# Antibody variants against a HicB-family protein

The target was a predicted nuclease of the RNase H fold, HicB family, from Planctomicrobium piriforme.

Target sequence: MKIGETCRGGFSNTDSDRQKRYGIMARKKHTFQVLVEQDEEGWYVAECPALKGCYTQGKTYEEVMDNIRDVIELCLEELRASGQSVPTQPEIISVRRVEVVI

Starting antibody Fv, numbered sequentially along each chain: VH: QVQLPESGPRLVKPSETLSLTCSVSGESVSNKYNRWTWIRQHPGKGLEWIGNIKRNGITHYSPSLKTRLTISIDTSKNQFYLRLNSATAADTAVYYCARWRLRVHIFYDAFIGMDVWGQGTTVTVSS VL: DIVMTQSPLSLPVTPGEPASISCRSSQSRIPEPFRNNFDWYLQKPGQSPQLLIYLVSNRFSGVPDRFSGSGSGTYFTLKISRVEAEDVGVYYCMQSFRFPLTFGQGTKVEIK

In silico complex, binder last:
Amino acid sequence: MKIGETCRGGFSNTDSDRQKRYGIMARKKHTFQVLVEQDEEGWYVAECPALKGCYTQGKTYEEVMDNIRDVIELCLEELRASGQSVPTQPEIISVRRVEVVI
Amino acid sequence: QVQLPESGPRLVKPSETLSLTCSVSGESVSNKYNRWTWIRQHPGKGLEWIGNIKRNGITHYSPSLKTRLTISIDTSKNQFYLRLNSATAADTAVYYCARWRLRVHIFYDAFIGMDVWGQGTTVTVSS
Amino acid sequence: DIVMTQSPLSLPVTPGEPASISCRSSQSRIPEPFRNNFDWYLQKPGQSPQLLIYLVSNRFSGVPDRFSGSGSGTYFTLKISRVEAEDVGVYYCMQSFRFPLTFGQGTKVEIK
């Protein structure tokens, strides 16, 4: 799925000073939690809640995971270009369904 | 400055394959944020999206054309292509390539528009 | 497929006066993250289309501020506060809420 992704643009140049430091030191790995749903028509929708505007769609689970990786990277490039830090998230311990009667 | 000239035969006979090339200049076709797009416009009519392709070969096709349609990409030539099999008179149109680009603006979410278009190439399907 | 219906399809205007074009989506159930994936394009006579407005209301680079977009849900509007002779052409809305991407039929704006 490649309908209308929200993250793009901005970073026309790699910060050469930051690249040089990363070249001297190992690149840092960033890990993000991604929520993936499947809608009524069978399309997959992925979102990275830690990053503003970071969501995408795909025809298959594999496609949407490929797409959301690109969107995450774009968001991080924009944060770096604007001098903002990479957000962190608390660890998710569980996701559960809770049934209630009202 | 990104440019997207379209090229290919201007006349195609019915039942033959309509084949077009979009030559990308000013940017790599391998940019992971771009969706390289084909759009056509029938005589006197509006715009119709045909399909698009990412650098990794993932495509999306218009359902009405999907069974006849192939969009492909060649990173070594910095080009992407349209093939439409079994052409009919109904495929007569101006064909555009366009860049559908993913962007993010600080403080505001921004979405891809078709921000760069080719000049268009007219293809006539006729005996 | 999501059908985008434009109104009017023909819009004769007097220079200096306002103009308004509407676009209605056939689908109201769009995943929340994509509800604003909606653009306006202008095709001037003899030219390729050009992007005017993205994400409902954002003017693309170089677009004069007399152009404005608004809308939500299934109904979207493009307004030109004071039409100029160079604004003639065919205006298209486009949704990218979901594949296939679809355009409206076009609104031909011309000087009367």

All structures and binding effects described here were computed, and none was measured.

## Variant 1

The changes were heavy p.Ala110Tyr / light p.Arg29His / light p.Pro33Val. Heavy Ala110 in CDR-H3 had grazed target Thr6. In CDR-L1, light Arg29 had brushed target Glu40, and light Pro33 had rested on target Tyr55.

The variant scored below the starting design, which remained the reference. No reliable pose emerged. Replacing proline may have loosened CDR-L1, but the three effects could not be separated.

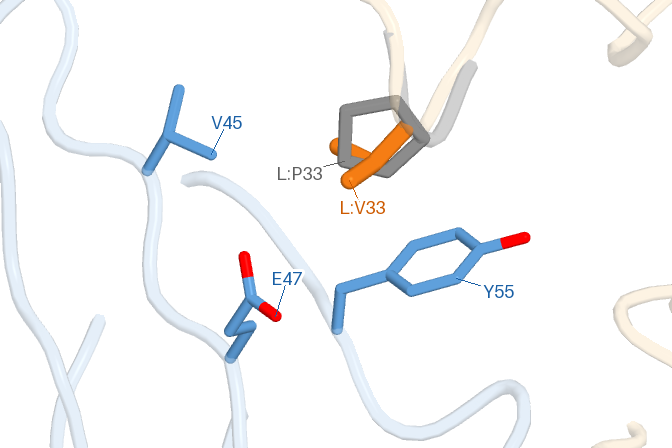
Light p.Pro33Val near target Val45, Glu47 and Tyr55, with the old side chain gray, the new one orange and target residues blue. Dashes in these pictures mark polar contacts in a single prediction; only those that persist from model to model count as bonds in the text.

## Variant 2

This variant carried heavy p.Tyr33Phe / light p.Arg29Leu. Heavy Tyr33 in CDR-H1 had packed against Leu74 and Glu77 of the target helix, hydrogen-bonding to the latter. Light Arg29 had only skimmed target Glu40.

Predicted affinity was lower, and both changes were dropped. The binding mode was uncertain. Phenylalanine lacks the hydroxyl and leucine the positive charge, so either could have weakened a pairing with a target glutamate.

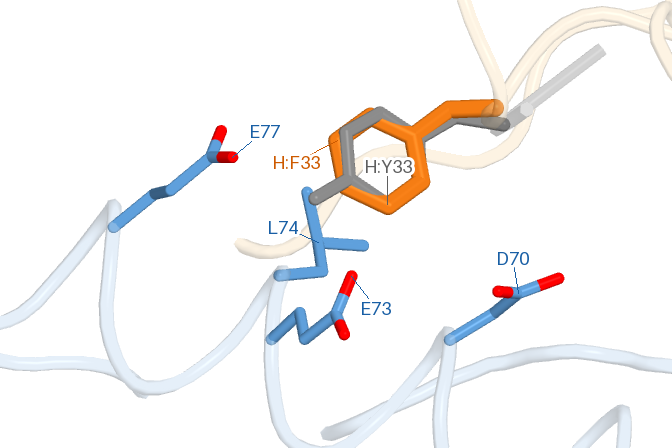
Heavy p.Tyr33Phe beside target Asp70, Glu73, Leu74 and Glu77.

## Variant 3

Next came heavy p.Ile58Arg / heavy p.Phe107Gly. Heavy Ile58 in CDR-H2 had lain against target Glu63, while heavy Phe107 in CDR-H3 had no lasting target contact.

The pair was predicted to improve binding and became the reference. Heavy Arg58 kept the packing and added a salt bridge to target Asp66, and heavy Arg35 gained one to target Asp70. Heavy Gly107 made no steady contact. Arginine plausibly suited this acidic helix face, although glycine could also have helped by freeing its loop.

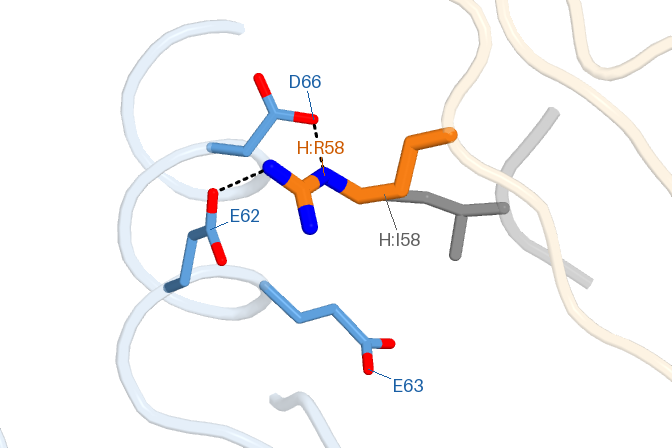
Heavy p.Ile58Arg beside target Glu62, Glu63 and Asp66.

## Variant 4

The changes were heavy p.Tyr33Asp / heavy p.Val104Ala / light p.Phe34Tyr. Heavy Tyr33 had engaged target Leu74 and Glu77, and heavy Val104 in CDR-H3 had also touched Leu74. Light Phe34 in CDR-L1 had covered target strand residues Val45, Tyr55, Thr56 and Gln57.

The calculation strongly disfavored the set, and the reference stood. Without a dependable model, the causes remained conjecture: aspartate put negative charge near an acidic helix, alanine offered less packing surface, and tyrosine added a hydroxyl to a possibly snug site.

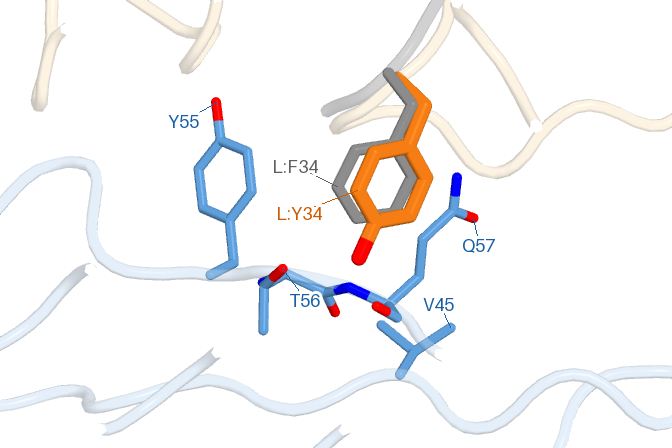
Light p.Phe34Tyr with target Val45, Tyr55, Thr56 and Gln57.

## Variant 5

This variant combined light p.Phe34Ser / light p.Arg98Glu. Light Phe34 had packed across the target strands. Light Arg98 in CDR-L3 had formed a salt bridge with target Asp39, leaned on Trp43 and hydrogen-bonded to Gln57.

Predicted affinity was much lower, so neither change was kept. The antibody could not be placed with confidence. Losing the ring and reversing a charge beside target Asp39 were both plausible causes.

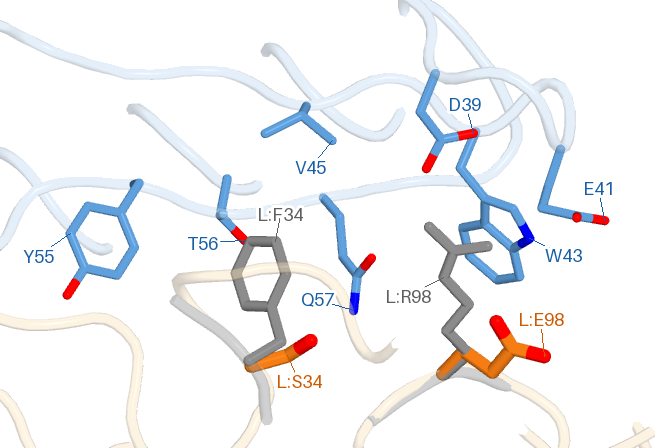
Light p.Arg98Glu / light p.Phe34Ser laid onto the earlier design's pose, with target Asp39, Glu41, Trp43, Val45, Tyr55, Thr56 and Gln57.

## Variant 6

The single change was heavy p.Lys54Tyr in CDR-H2. The lysine had made salt bridges to both Asp66 and Asp70, one turn apart on the target helix.

It was predicted to destabilize the complex severely and was discarded. No convincing pose remained, but here the loss belonged to one position. A rigid, neutral ring presumably could not replace a flexible cation between two carboxylates.

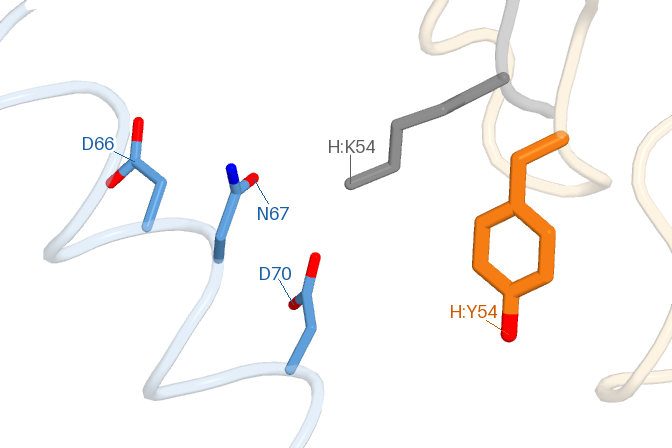
Heavy p.Lys54Tyr beside target Asp66, Asn67 and Asp70.

## Variant 7

The changes were heavy p.Gly107Tyr / light p.Pro33Trp / light p.Arg98Trp. Heavy Gly107 had no persistent contact, light Pro33 had touched target Tyr55, and light Arg98 had engaged target Asp39, Trp43 and Gln57.

The variant scored far below the reference and was set aside. Its pose was unresolved. Three large rings may have crowded the interface, and tryptophan could not supply the arginine's salt bridge.

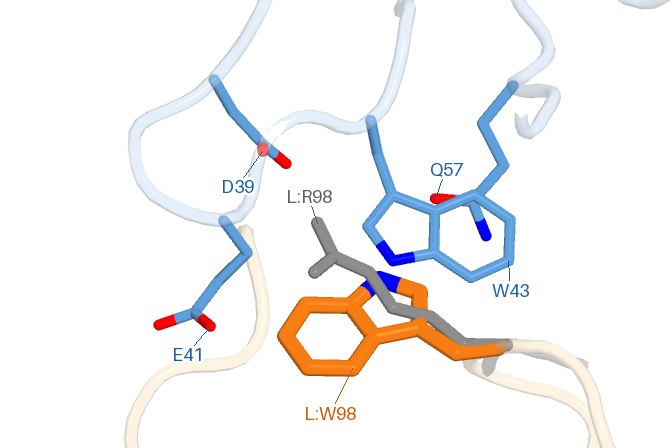
Light p.Arg98Trp laid onto the earlier design's pose, near target Asp39, Glu41, Trp43 and Gln57.

## Variant 8

This variant paired heavy p.Asn56Lys / light p.Pro33Trp. Heavy Asn56 in CDR-H2 had hydrogen-bonded to target Asp66, and light Pro33 had sat against target Tyr55.

The pair was predicted to impair binding, leaving the reference unchanged. No trustworthy structure resulted. Adding a cation near the acidic helix was thus no guarantee of a gain, although the bulky tryptophan may have masked any benefit.

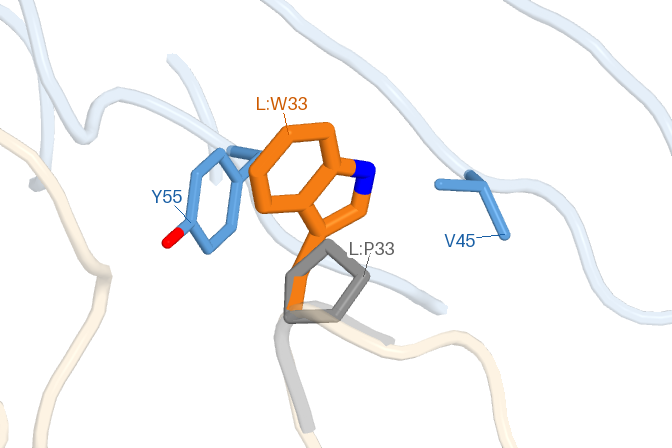
Light p.Pro33Trp laid onto the earlier design's pose, near target Val45 and Tyr55.

## Variant 9

Both changes lay in CDR-H3: heavy p.Trp100Phe / heavy p.Asp109Asn. Neither old residue had a steady target contact in the reference.

The calculation favored the variant, making it the new reference. The pose shifted, and heavy Asn109 hydrogen-bonded to the backbone of target Gly53 and Tyr55 while packing on Tyr55 and Val71. Heavy Phe100 made no lasting contact. Heavy Tyr33 gained a hydrogen bond to the target Leu74 backbone, and heavy Val104 reached target Cys75. Heavy Arg35 lost its bridge to target Asp70, and light Phe99 its packing on target Trp43.

A neutral amide is easier to bury than a carboxylate and can donate hydrogen bonds, which may explain the gain, though it was not tested alone.

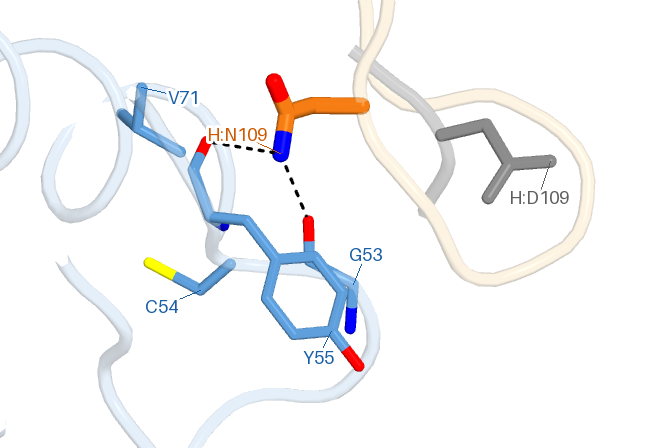
Heavy p.Asp109Asn with target Gly53, Cys54, Tyr55 and Val71.

## Variant 10

The changes were heavy p.Arg35Tyr / heavy p.Gly107Val / light p.Phe34Arg. Heavy Arg35 in CDR-H1 had grazed target Asn67, heavy Gly107 had shared a backbone hydrogen bond with target Gly53, and light Phe34 had covered its strand patch.

Predicted affinity fell sharply, and the set was rejected. No clear binding mode was found. Arginine may have fitted poorly on the partly nonpolar patch, or branched valine may have strained a backbone shape that glycine allowed.

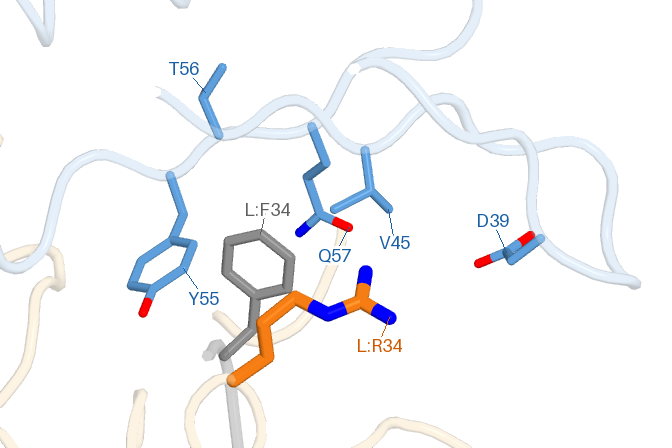
Light p.Phe34Arg laid onto the earlier design's pose, near target Asp39, Val45, Tyr55, Thr56 and Gln57.

## Variant 11

Heavy p.Val104Leu lengthened a CDR-H3 side chain that had packed against target Leu74 and Cys75.

It scored about level with the reference and was not adopted. Leucine kept both contacts and also reached target Gly53 and Glu78. The site seemed to accept either aliphatic residue, with no evident reward for the wider reach.

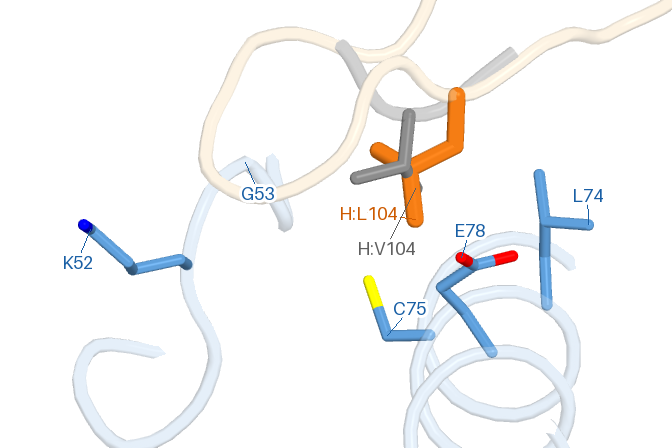
Heavy p.Val104Leu among target Lys52, Gly53, Leu74, Cys75 and Glu78.

## Variant 12

Heavy p.Gly113Ala added a methyl group at a CDR-H3 position with no stable target contact.

The change was predicted to stabilize the complex and was carried forward. Alanine made no steady contact either, but the pose moved. Heavy Leu102 gained packing on target Asp70 and Val71, and heavy Asn109 on target Gly53. Heavy Arg58 lost its bridge to target Asp66, and the hydrogen bonds from heavy Tyr33 and Asn109 to the backbones of target Leu74 and Tyr55, respectively, disappeared. The effect was probably indirect, perhaps a stiffening of the loop.

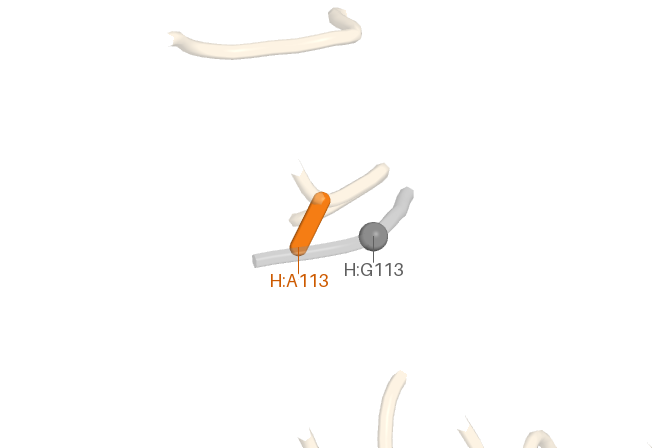
Heavy p.Gly113Ala, with no target residue close enough to be drawn.

## Variant 13

The changes were heavy p.Val104Leu / heavy p.Ile112Asp / light p.Asn37Tyr. Heavy Val104 had by now packed on target Leu74, Cys75 and Glu78. Neither heavy Ile112 in CDR-H3 nor light Asn37 in CDR-L1 had a lasting target contact.

Predicted affinity was higher, and all three entered the reference. Leucine touched the same residues as valine, and the other two still made no steady contact. In a shifted pose, heavy Tyr33 regained its bond to the target Leu74 backbone, and heavy Arg58 bridged target Asp66 as heavy Lys54 released it. Since leucine alone had been neutral earlier, the other changes may have reshaped the loops, but the contacts did not settle this.

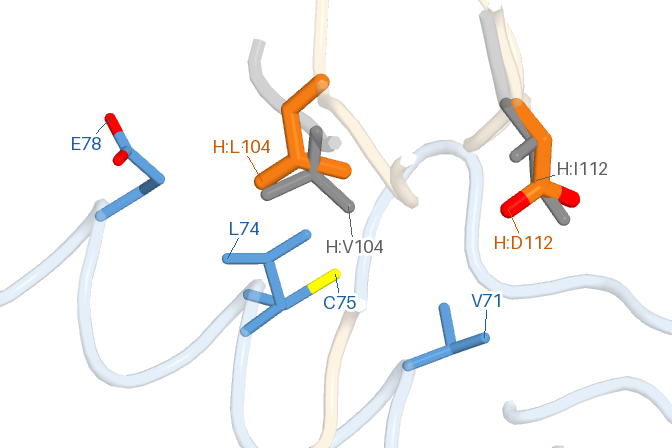
Heavy p.Val104Leu / heavy p.Ile112Asp, with target Val71, Leu74, Cys75 and Glu78.

## Variant 14

This variant carried heavy p.Lys32Ser / heavy p.Asn109His / light p.Phe99Lys. Heavy Lys32 in CDR-H1 had formed a salt bridge with target Glu73, heavy Asn109 had packed on target Gly53 and Tyr55, and light Phe99 in CDR-L3 had brushed target Trp43.

The calculation heavily disfavored it, and the reference held. The pose shifted: heavy Ser32 hydrogen-bonded to target Glu77, heavy His109 packed on and hydrogen-bonded to target Tyr55, and light Lys99 only grazed target Trp43. Heavy Tyr33 lost its packing on target Asp70 and its bonds to Leu74 and Glu77, bonding to Glu78 instead. Heavy Arg58 gained a bridge to target Asp70, and light Arg98 packed on target Gln57. These gains apparently did not offset the disrupted CDR-H1 contacts.

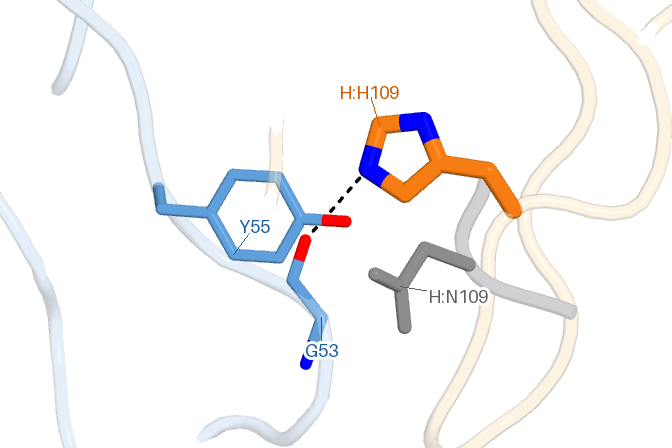
Heavy p.Asn109His near target Gly53 and Tyr55, with the old binder laid onto the new pose.

## What the predictions favored

Variant 13, which included the changes from variants 3, 9 and 12, was the best design. It scored far above the start, with a confidently modelled interface.

Final sequences: VH: QVQLPESGPRLVKPSETLSLTCSVSGESVSNKYNRWTWIRQHPGKGLEWIGNIKRNGRTHYSPSLKTRLTISIDTSKNQFYLRLNSATAADTAVYYCARFRLRLHIGYNAFDAMDVWGQGTTVTVSS VL: DIVMTQSPLSLPVTPGEPASISCRSSQSRIPEPFRNYFDWYLQKPGQSPQLLIYLVSNRFSGVPDRFSGSGSGTYFTLKISRVEAEDVGVYYCMQSFRFPLTFGQGTKVEIK

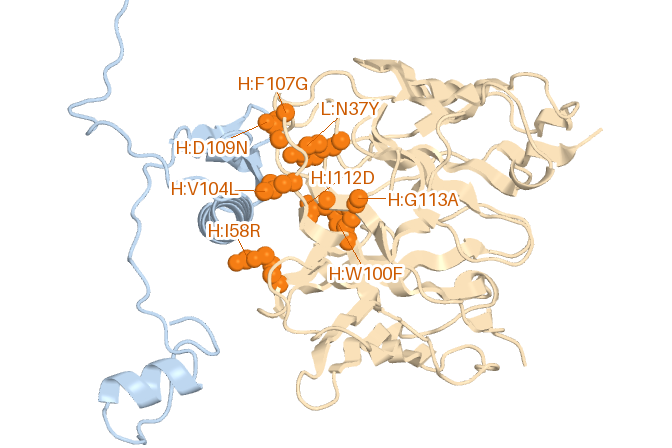
The final complex, with the target pale blue, the binder pale orange and side chains that differ from the start as orange spheres.

Along the target's acidic helix, the predictions favored cations: heavy Lys54 at Asp70, heavy Arg58 at Asp66 and heavy Lys32 at Glu73, supported by a hydrogen bond from heavy His60 to Glu63. Lys54 had the most direct evidence. Around target Leu74, they favored heavy Tyr33, with both ring and hydroxyl, and aliphatic side chains at heavy 102 and 104. Near target Gly53 and Tyr55, the favored designs had a neutral amide at heavy 109 and glycine at heavy 107, while alanine at heavy 113 helped without a steady contact.

On the target's strands and adjoining loop, the preferred designs kept light Pro33 and Phe34 against Tyr55 and its neighbors, light Arg98 at Asp39, Glu41 and Trp43, and light Arg29 at Glu40. The calculations argued against removing salt-bridging cations, placing acids opposite target carboxylates, or replacing light Pro33 or Phe34, although most of these warnings came from combined changes.